Student: The target is 4a-hydroxytetrahydrobiopterin dehydratase from Alicyclobacillus: MDTPVIEEVLQEWLQEHRDWSRQDKRIRKRFRFKTFPESIQFVNQVAEIAEEHNHHPFIQIDFRVVTLELTSWHARGITVLDLQLADKYDALVED

The starting binder is a nanobody, numbered sequentially like the target: QVQLVESGGGLVQPGGSLRLSCAASGFTGDNVIIAWFRQAPGKEREGVSWLNIRNGSPTYVDSVKDRFTISRHNANNTVYLQMNMLKPEDTAIYYCAAFRLLRISPKYLILFYWGQGTQVTVSS

Where do they meet?

Tutor: Mainly along target helices, where greasy V9, W13, V80 and L83 lie near acidic E8, E12 and E16. The binder's CDR3 loop makes most of the contacts, helped by CDR1, CDR2 and the framework. Every structure and outcome here is predicted, not measured.

Student: In the binder's CDR3, F99 packs against target V5, I6, V9 and V80, and R103 forms a salt bridge with target E16. Do F99->L and R103->Q disrupt association?

Tutor: Yes, disruption is predicted, and no reliable pose emerges. A smaller greasy side chain or the lost charge could be responsible.

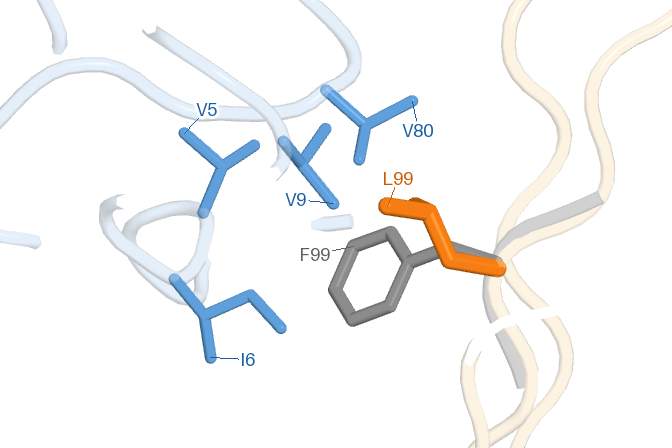
F99->L overlaid on the earlier pose, with the old side chain gray, the new one orange, and target V5, I6, V9 and V80 blue. These views use one predicted model apiece and draw its polar contacts as dashes; the text follows the consensus of the predictions, so the two can differ.

Student: Binder A35 in CDR1 grazes target I6, while Y108 in CDR3 hydrogen-bonds to target E12 and rests on W13, E16 and H17. How does A35->P with Y108->N rank against the running best?

Tutor: The running best is predicted to bind more strongly. The variant's placement is uncertain. Proline may distort its strand, and asparagine offers less surface than tyrosine.

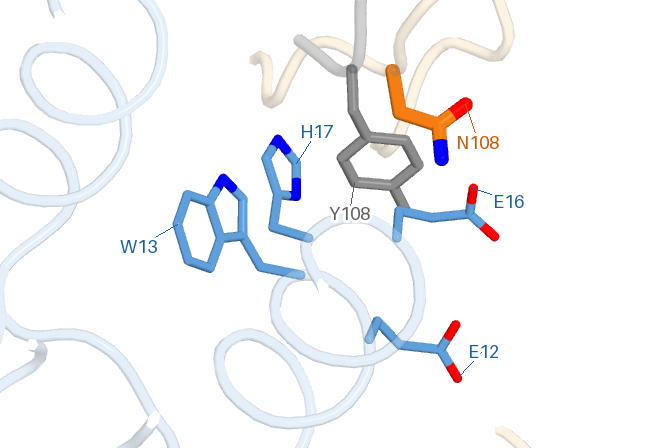
Y108->N beside target E12, W13, E16 and H17.

Student: Binder I33 touches target E8, and W50 in CDR2 touches target I6. After I33->N and W50->S, how well does it bind?

Tutor: Probably less well, with no dependable docking. Both replacements trade hydrophobic bulk for polarity, which may remove useful packing.

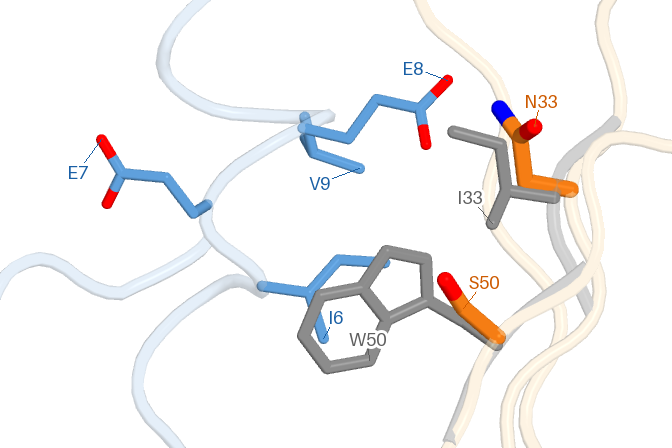
I33->N and W50->S overlaid on the earlier pose, near target I6, E8 and V9.

Student: Binder I110 contacts target V9, W13 and L83, with a backbone hydrogen bond to Q84. If we introduce I110->L plus Y108->T, replacing the tyrosine on target E12, W13, E16 and H17, should we expect improvement?

Tutor: Yes, improvement is expected, and this becomes the running best. T108 hydrogen-bonds to target E16 and, through a backbone bond, to H17. L110 packs on target L83, and binder L101 gains target W13. The loop may settle better, though neither replacement can take sole credit.

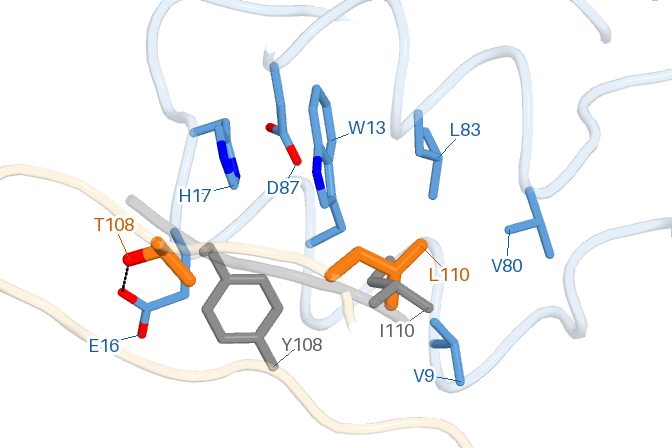
Y108->T and I110->L among target V9, W13, E16, H17, L83 and D87.

Student: Binder K107 now only brushes target E94. Does K107->R disrupt association?

Tutor: No, association is predicted to strengthen, so R107 stays. It only skims target A91 and E94, but binder L109 gains target D87 and L110 gains a backbone bond to target Q84. The benefit may come indirectly, through the loop's position.

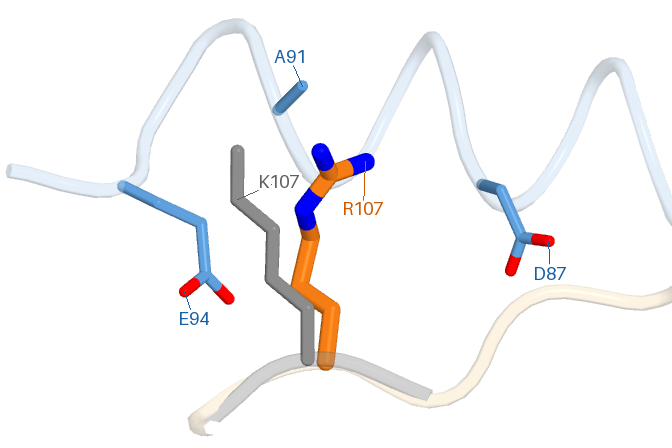
K107->R near target D87, A91 and E94.

Student: Binder L109 leans on target D87, and F112 on target T3 and V80. How does L109->A with F112->Y rank?

Tutor: The running best looks stronger in the prediction. A109 hardly reaches target D87, and Y112 keeps only V80. Binder F99 loses target V80, and L110 its bond to target Q84. Alanine may be too short, or the hydroxyl unwelcome.

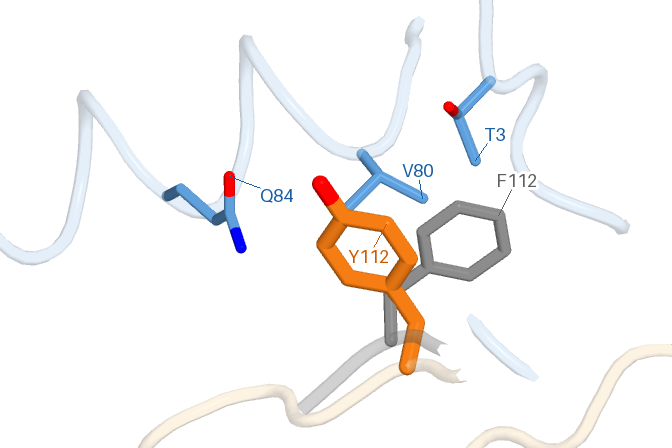
F112->Y with target T3, V80 and Q84.

Student: At those same positions, facing target D87, T3 and V80, how well does it bind after L109->I and F112->K?

Tutor: Probably less well. I109 holds target D87, K112 retains V80 but not T3, and binder N52 gains a hydrogen bond to target E12. A charge against greasy V80 is a plausible cost.

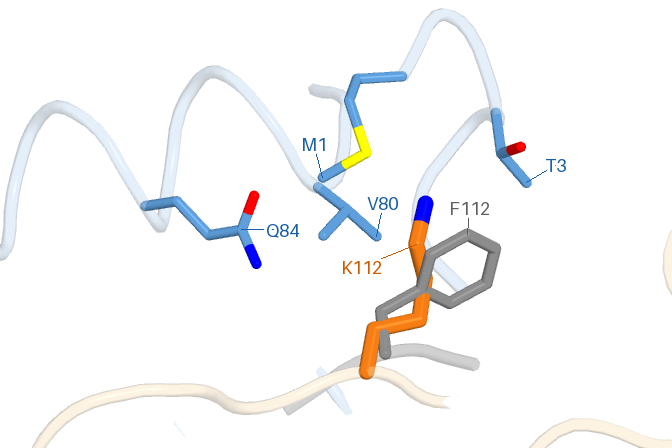
F112->K with target M1, T3, V80 and Q84.

Student: Binder I33 sits on target E8, L110 on target L83 and Q84, and F112 on target T3 and V80. Should we expect improvement from I33->V, L110->R and F112->Y?

Tutor: No, expect a steep decline, without a credible pose. Arginine at a hydrophobic contact is a likely culprit, although the other replacements may contribute.

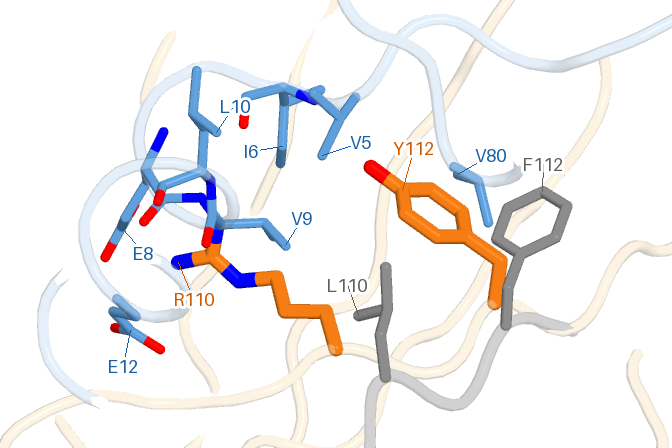
L110->R and F112->Y overlaid on the earlier pose, near target I6, V9, E12 and V80.

Student: Binder L101 contacts target E12 and W13, R107 skims target A91 and E94, and L110 meets target L83 and Q84. Do L101->W, R107->I and L110->K disrupt association?

Tutor: Yes, severe disruption is predicted, and the pose is unresolved. Position 110 again receives a charge, but tryptophan's bulk or the missing arginine could also matter.

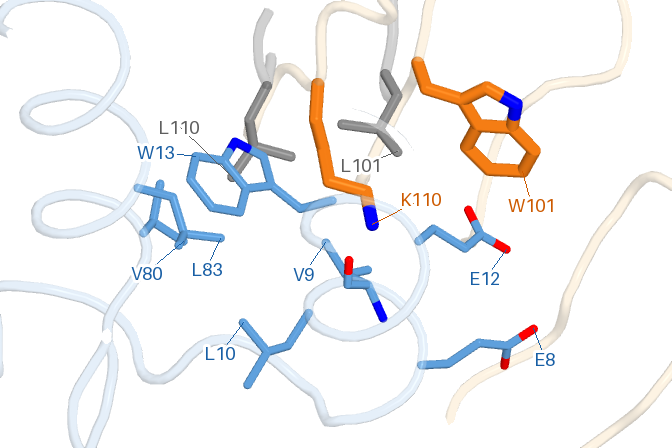
L110->K and L101->W overlaid on the earlier pose, near target V9, E12, W13 and L83.

Student: Binder S57 in CDR2 has no lasting contact, L109 touches target D87, and F112 touches target T3 and V80. How do S57->R, L109->I and F112->V together rank?

Tutor: The variant is predicted to be stronger and becomes the running best. I109 keeps target D87 and V112 keeps V80, while R57 finds no stable partner. Binder N52 gains a bond to target E12 and R107 reaches target D90, though L110 loses its bond to target Q84. Since I109 also accompanied K112, the difference from that round presumably lies in valine suiting V80, in R57's charge near an acidic surface, or both.

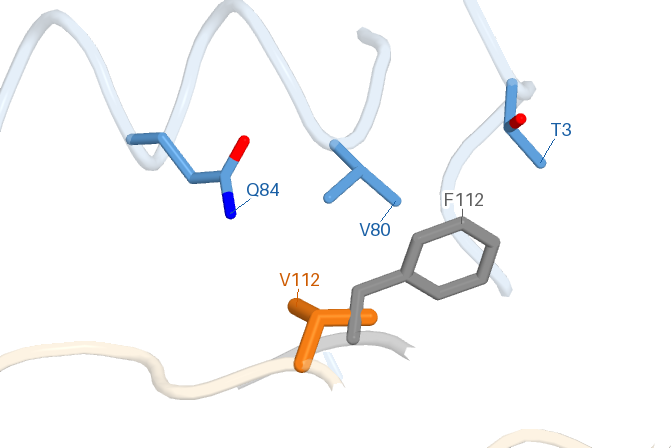
F112->V with target T3, V80 and Q84.

Student: Binder N52 hydrogen-bonds to target E8 and E12, and R103 pairs with target E16. L110 now packs on target V9 and L83, with a backbone bond to D87. After N52->V, R103->L and L110->I, how well does it bind?

Tutor: Probably far less well, with no trustworthy pose. Isoleucine at 110 docked in the starting design, so I suspect the removal of polar partners for the glutamates.

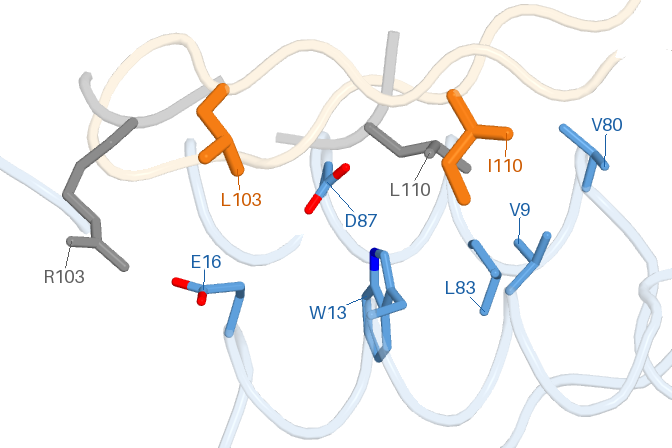
L110->I and R103->L among target V9, W13, E16, L83 and D87.

Student: Binder I33 lies against target E8 and V9, and F99 against target I6, V9 and V80. Should we expect I33->M and F99->W to help?

Tutor: No, expect a large decline and no settled pose. Both remain hydrophobic, so shape may be the problem. Neither a smaller nor a larger residue has helped at 99, though each came with another replacement.

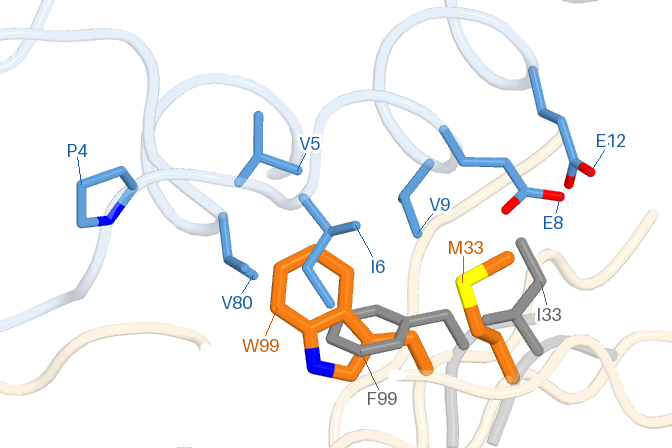
F99->W and I33->M near target I6, E8, V9 and V80.

Student: Binder L101 touches target E12 and W13, whereas N55 and P58 in CDR2 and I104 in CDR3 make no regular contact. Do N55->R, P58->T, L101->F and I104->V disrupt association?

Tutor: No, stronger association is predicted, and all four carry forward. F101 adds target V9 to E12 and W13. R55 forms a salt bridge with target E12, and binder R54 gains one with target E16, although W50 loses a hydrogen bond to target E8. T58 and V104 stay out of contact. Broader packing and charge pairing may both help.

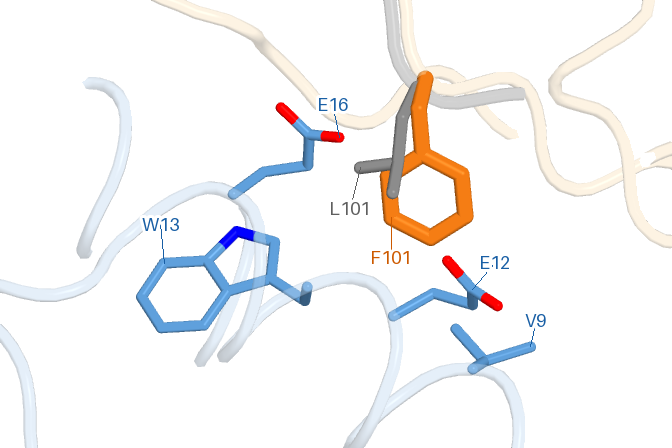
L101->F with target V9, E12, W13 and E16.

Student: In the binder's CDR3, L102 has no consistent contact and P106 just grazes target D95. How does L102->P with P106->G rank?

Tutor: The variant appears stronger in the prediction and becomes the running best. Neither new residue holds the target, though binder T59 gains a hydrogen bond to target E8. The contacts explain little here; loop shape may matter.

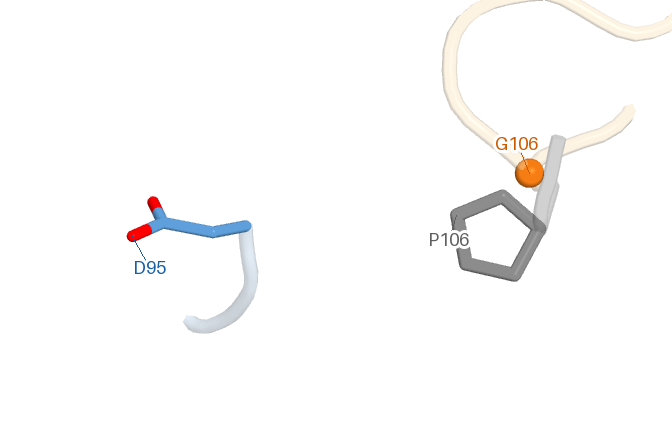
P106->G near target D95.

Student: Binder F101 covers target V9, E12 and W13. After F101->H alone, how well does it bind?

Tutor: Probably less well. H101 keeps target E12 and W13 but loses V9, and binder R54 loses salt bridges to target E12 and E16. This single replacement suggests that a nonpolar ring reaching V9 suits the spot better than a smaller, polar one.

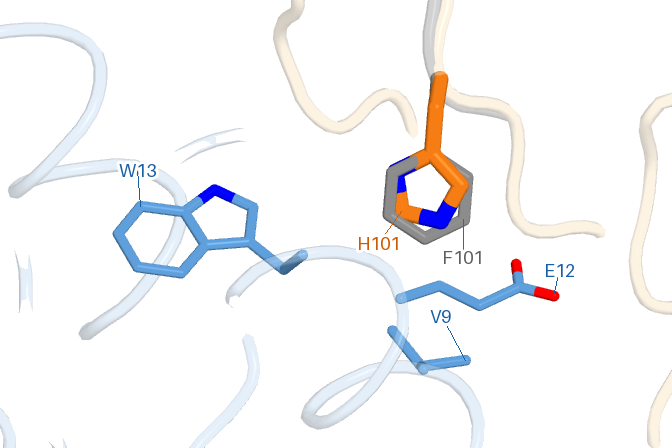
F101->H with target V9, E12 and W13.

Student: Binder A35 grazes target I6, and R57 now pairs with target E8. F101 covers target V9, E12 and W13, and I109 touches target D87. Should we expect improvement from A35->F, R57->G, F101->V and I109->V?

Tutor: No, expect a sharp decline, with no convincing pose. Crowding at 35, a lost salt bridge and reduced packing are all possible causes.

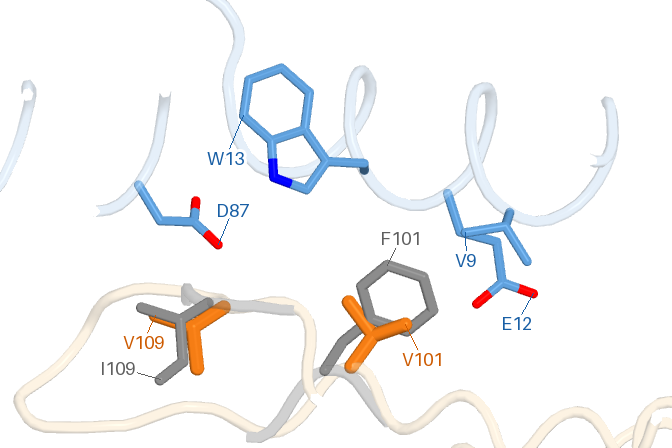
F101->V and I109->V with target V9, E12, W13 and D87.

Student: Binder W50 packs on target I6 and E8 and hydrogen-bonds to E8, while N52 bonds to target E8 and E12. R107 touches target A91 and pairs with E94, and V112 touches target V80. Do W50->F, N52->Y, R107->K and V112->I disrupt association?

Tutor: Yes, major disruption is predicted. F50 and Y52 still pack but lose those hydrogen bonds. K107 shifts its salt bridge to target D95, and I112 keeps target V80. Binder R54 and R55 also lose contacts with target E12. Despite gains elsewhere, weakening the network around the glutamates plausibly costs the most.

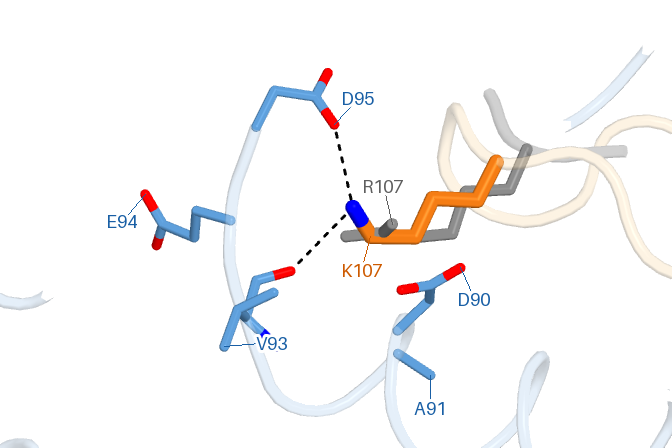
R107->K with target D90, A91, V93, E94 and D95.

Student: Which design is best overall?

Tutor: The one from the L102->P and P106->G round, predicted to bind far better than the start, with a confidently modelled interface: QVQLVESGGGLVQPGGSLRLSCAASGFTGDNVIIAWFRQAPGKEREGVSWLNIRRGRTTYVDSVKDRFTISRHNANNTVYLQMNMLKPEDTAIYYCAAFRFPRVSGRTILLVYWGQGTQVTVSS

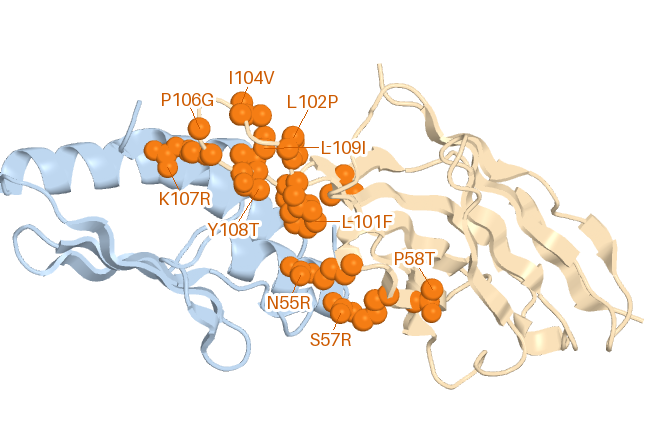
The final complex, with the target pale blue, the binder pale orange, and side chains that differ from the start as orange spheres.

Student: So what does this target want from a binder?

Tutor: The predictions favor a hydrophobic center with polar and positive partners around it. Binder I33, F99, F101 and L110 converge on target V9, with F101 also covering W13 and L110 reaching L83. Compact, nonpolar V112 meets target V80, and I109 rests on target D87.

For target E8, E12 and E16, they favor hydrogen-bonding side chains at binder W50, N52, T59 and T108, and arginines at 54, 55 and 57. Arginine is also preferred to lysine at 107, near target E94.

They disfavor charges at 110 and 112, a polar ring at 101, resizing F99, and removing the glutamates' partners. Only the preferences at 101 and 107 rest on single replacements; the others are inferred from combinations and contacts.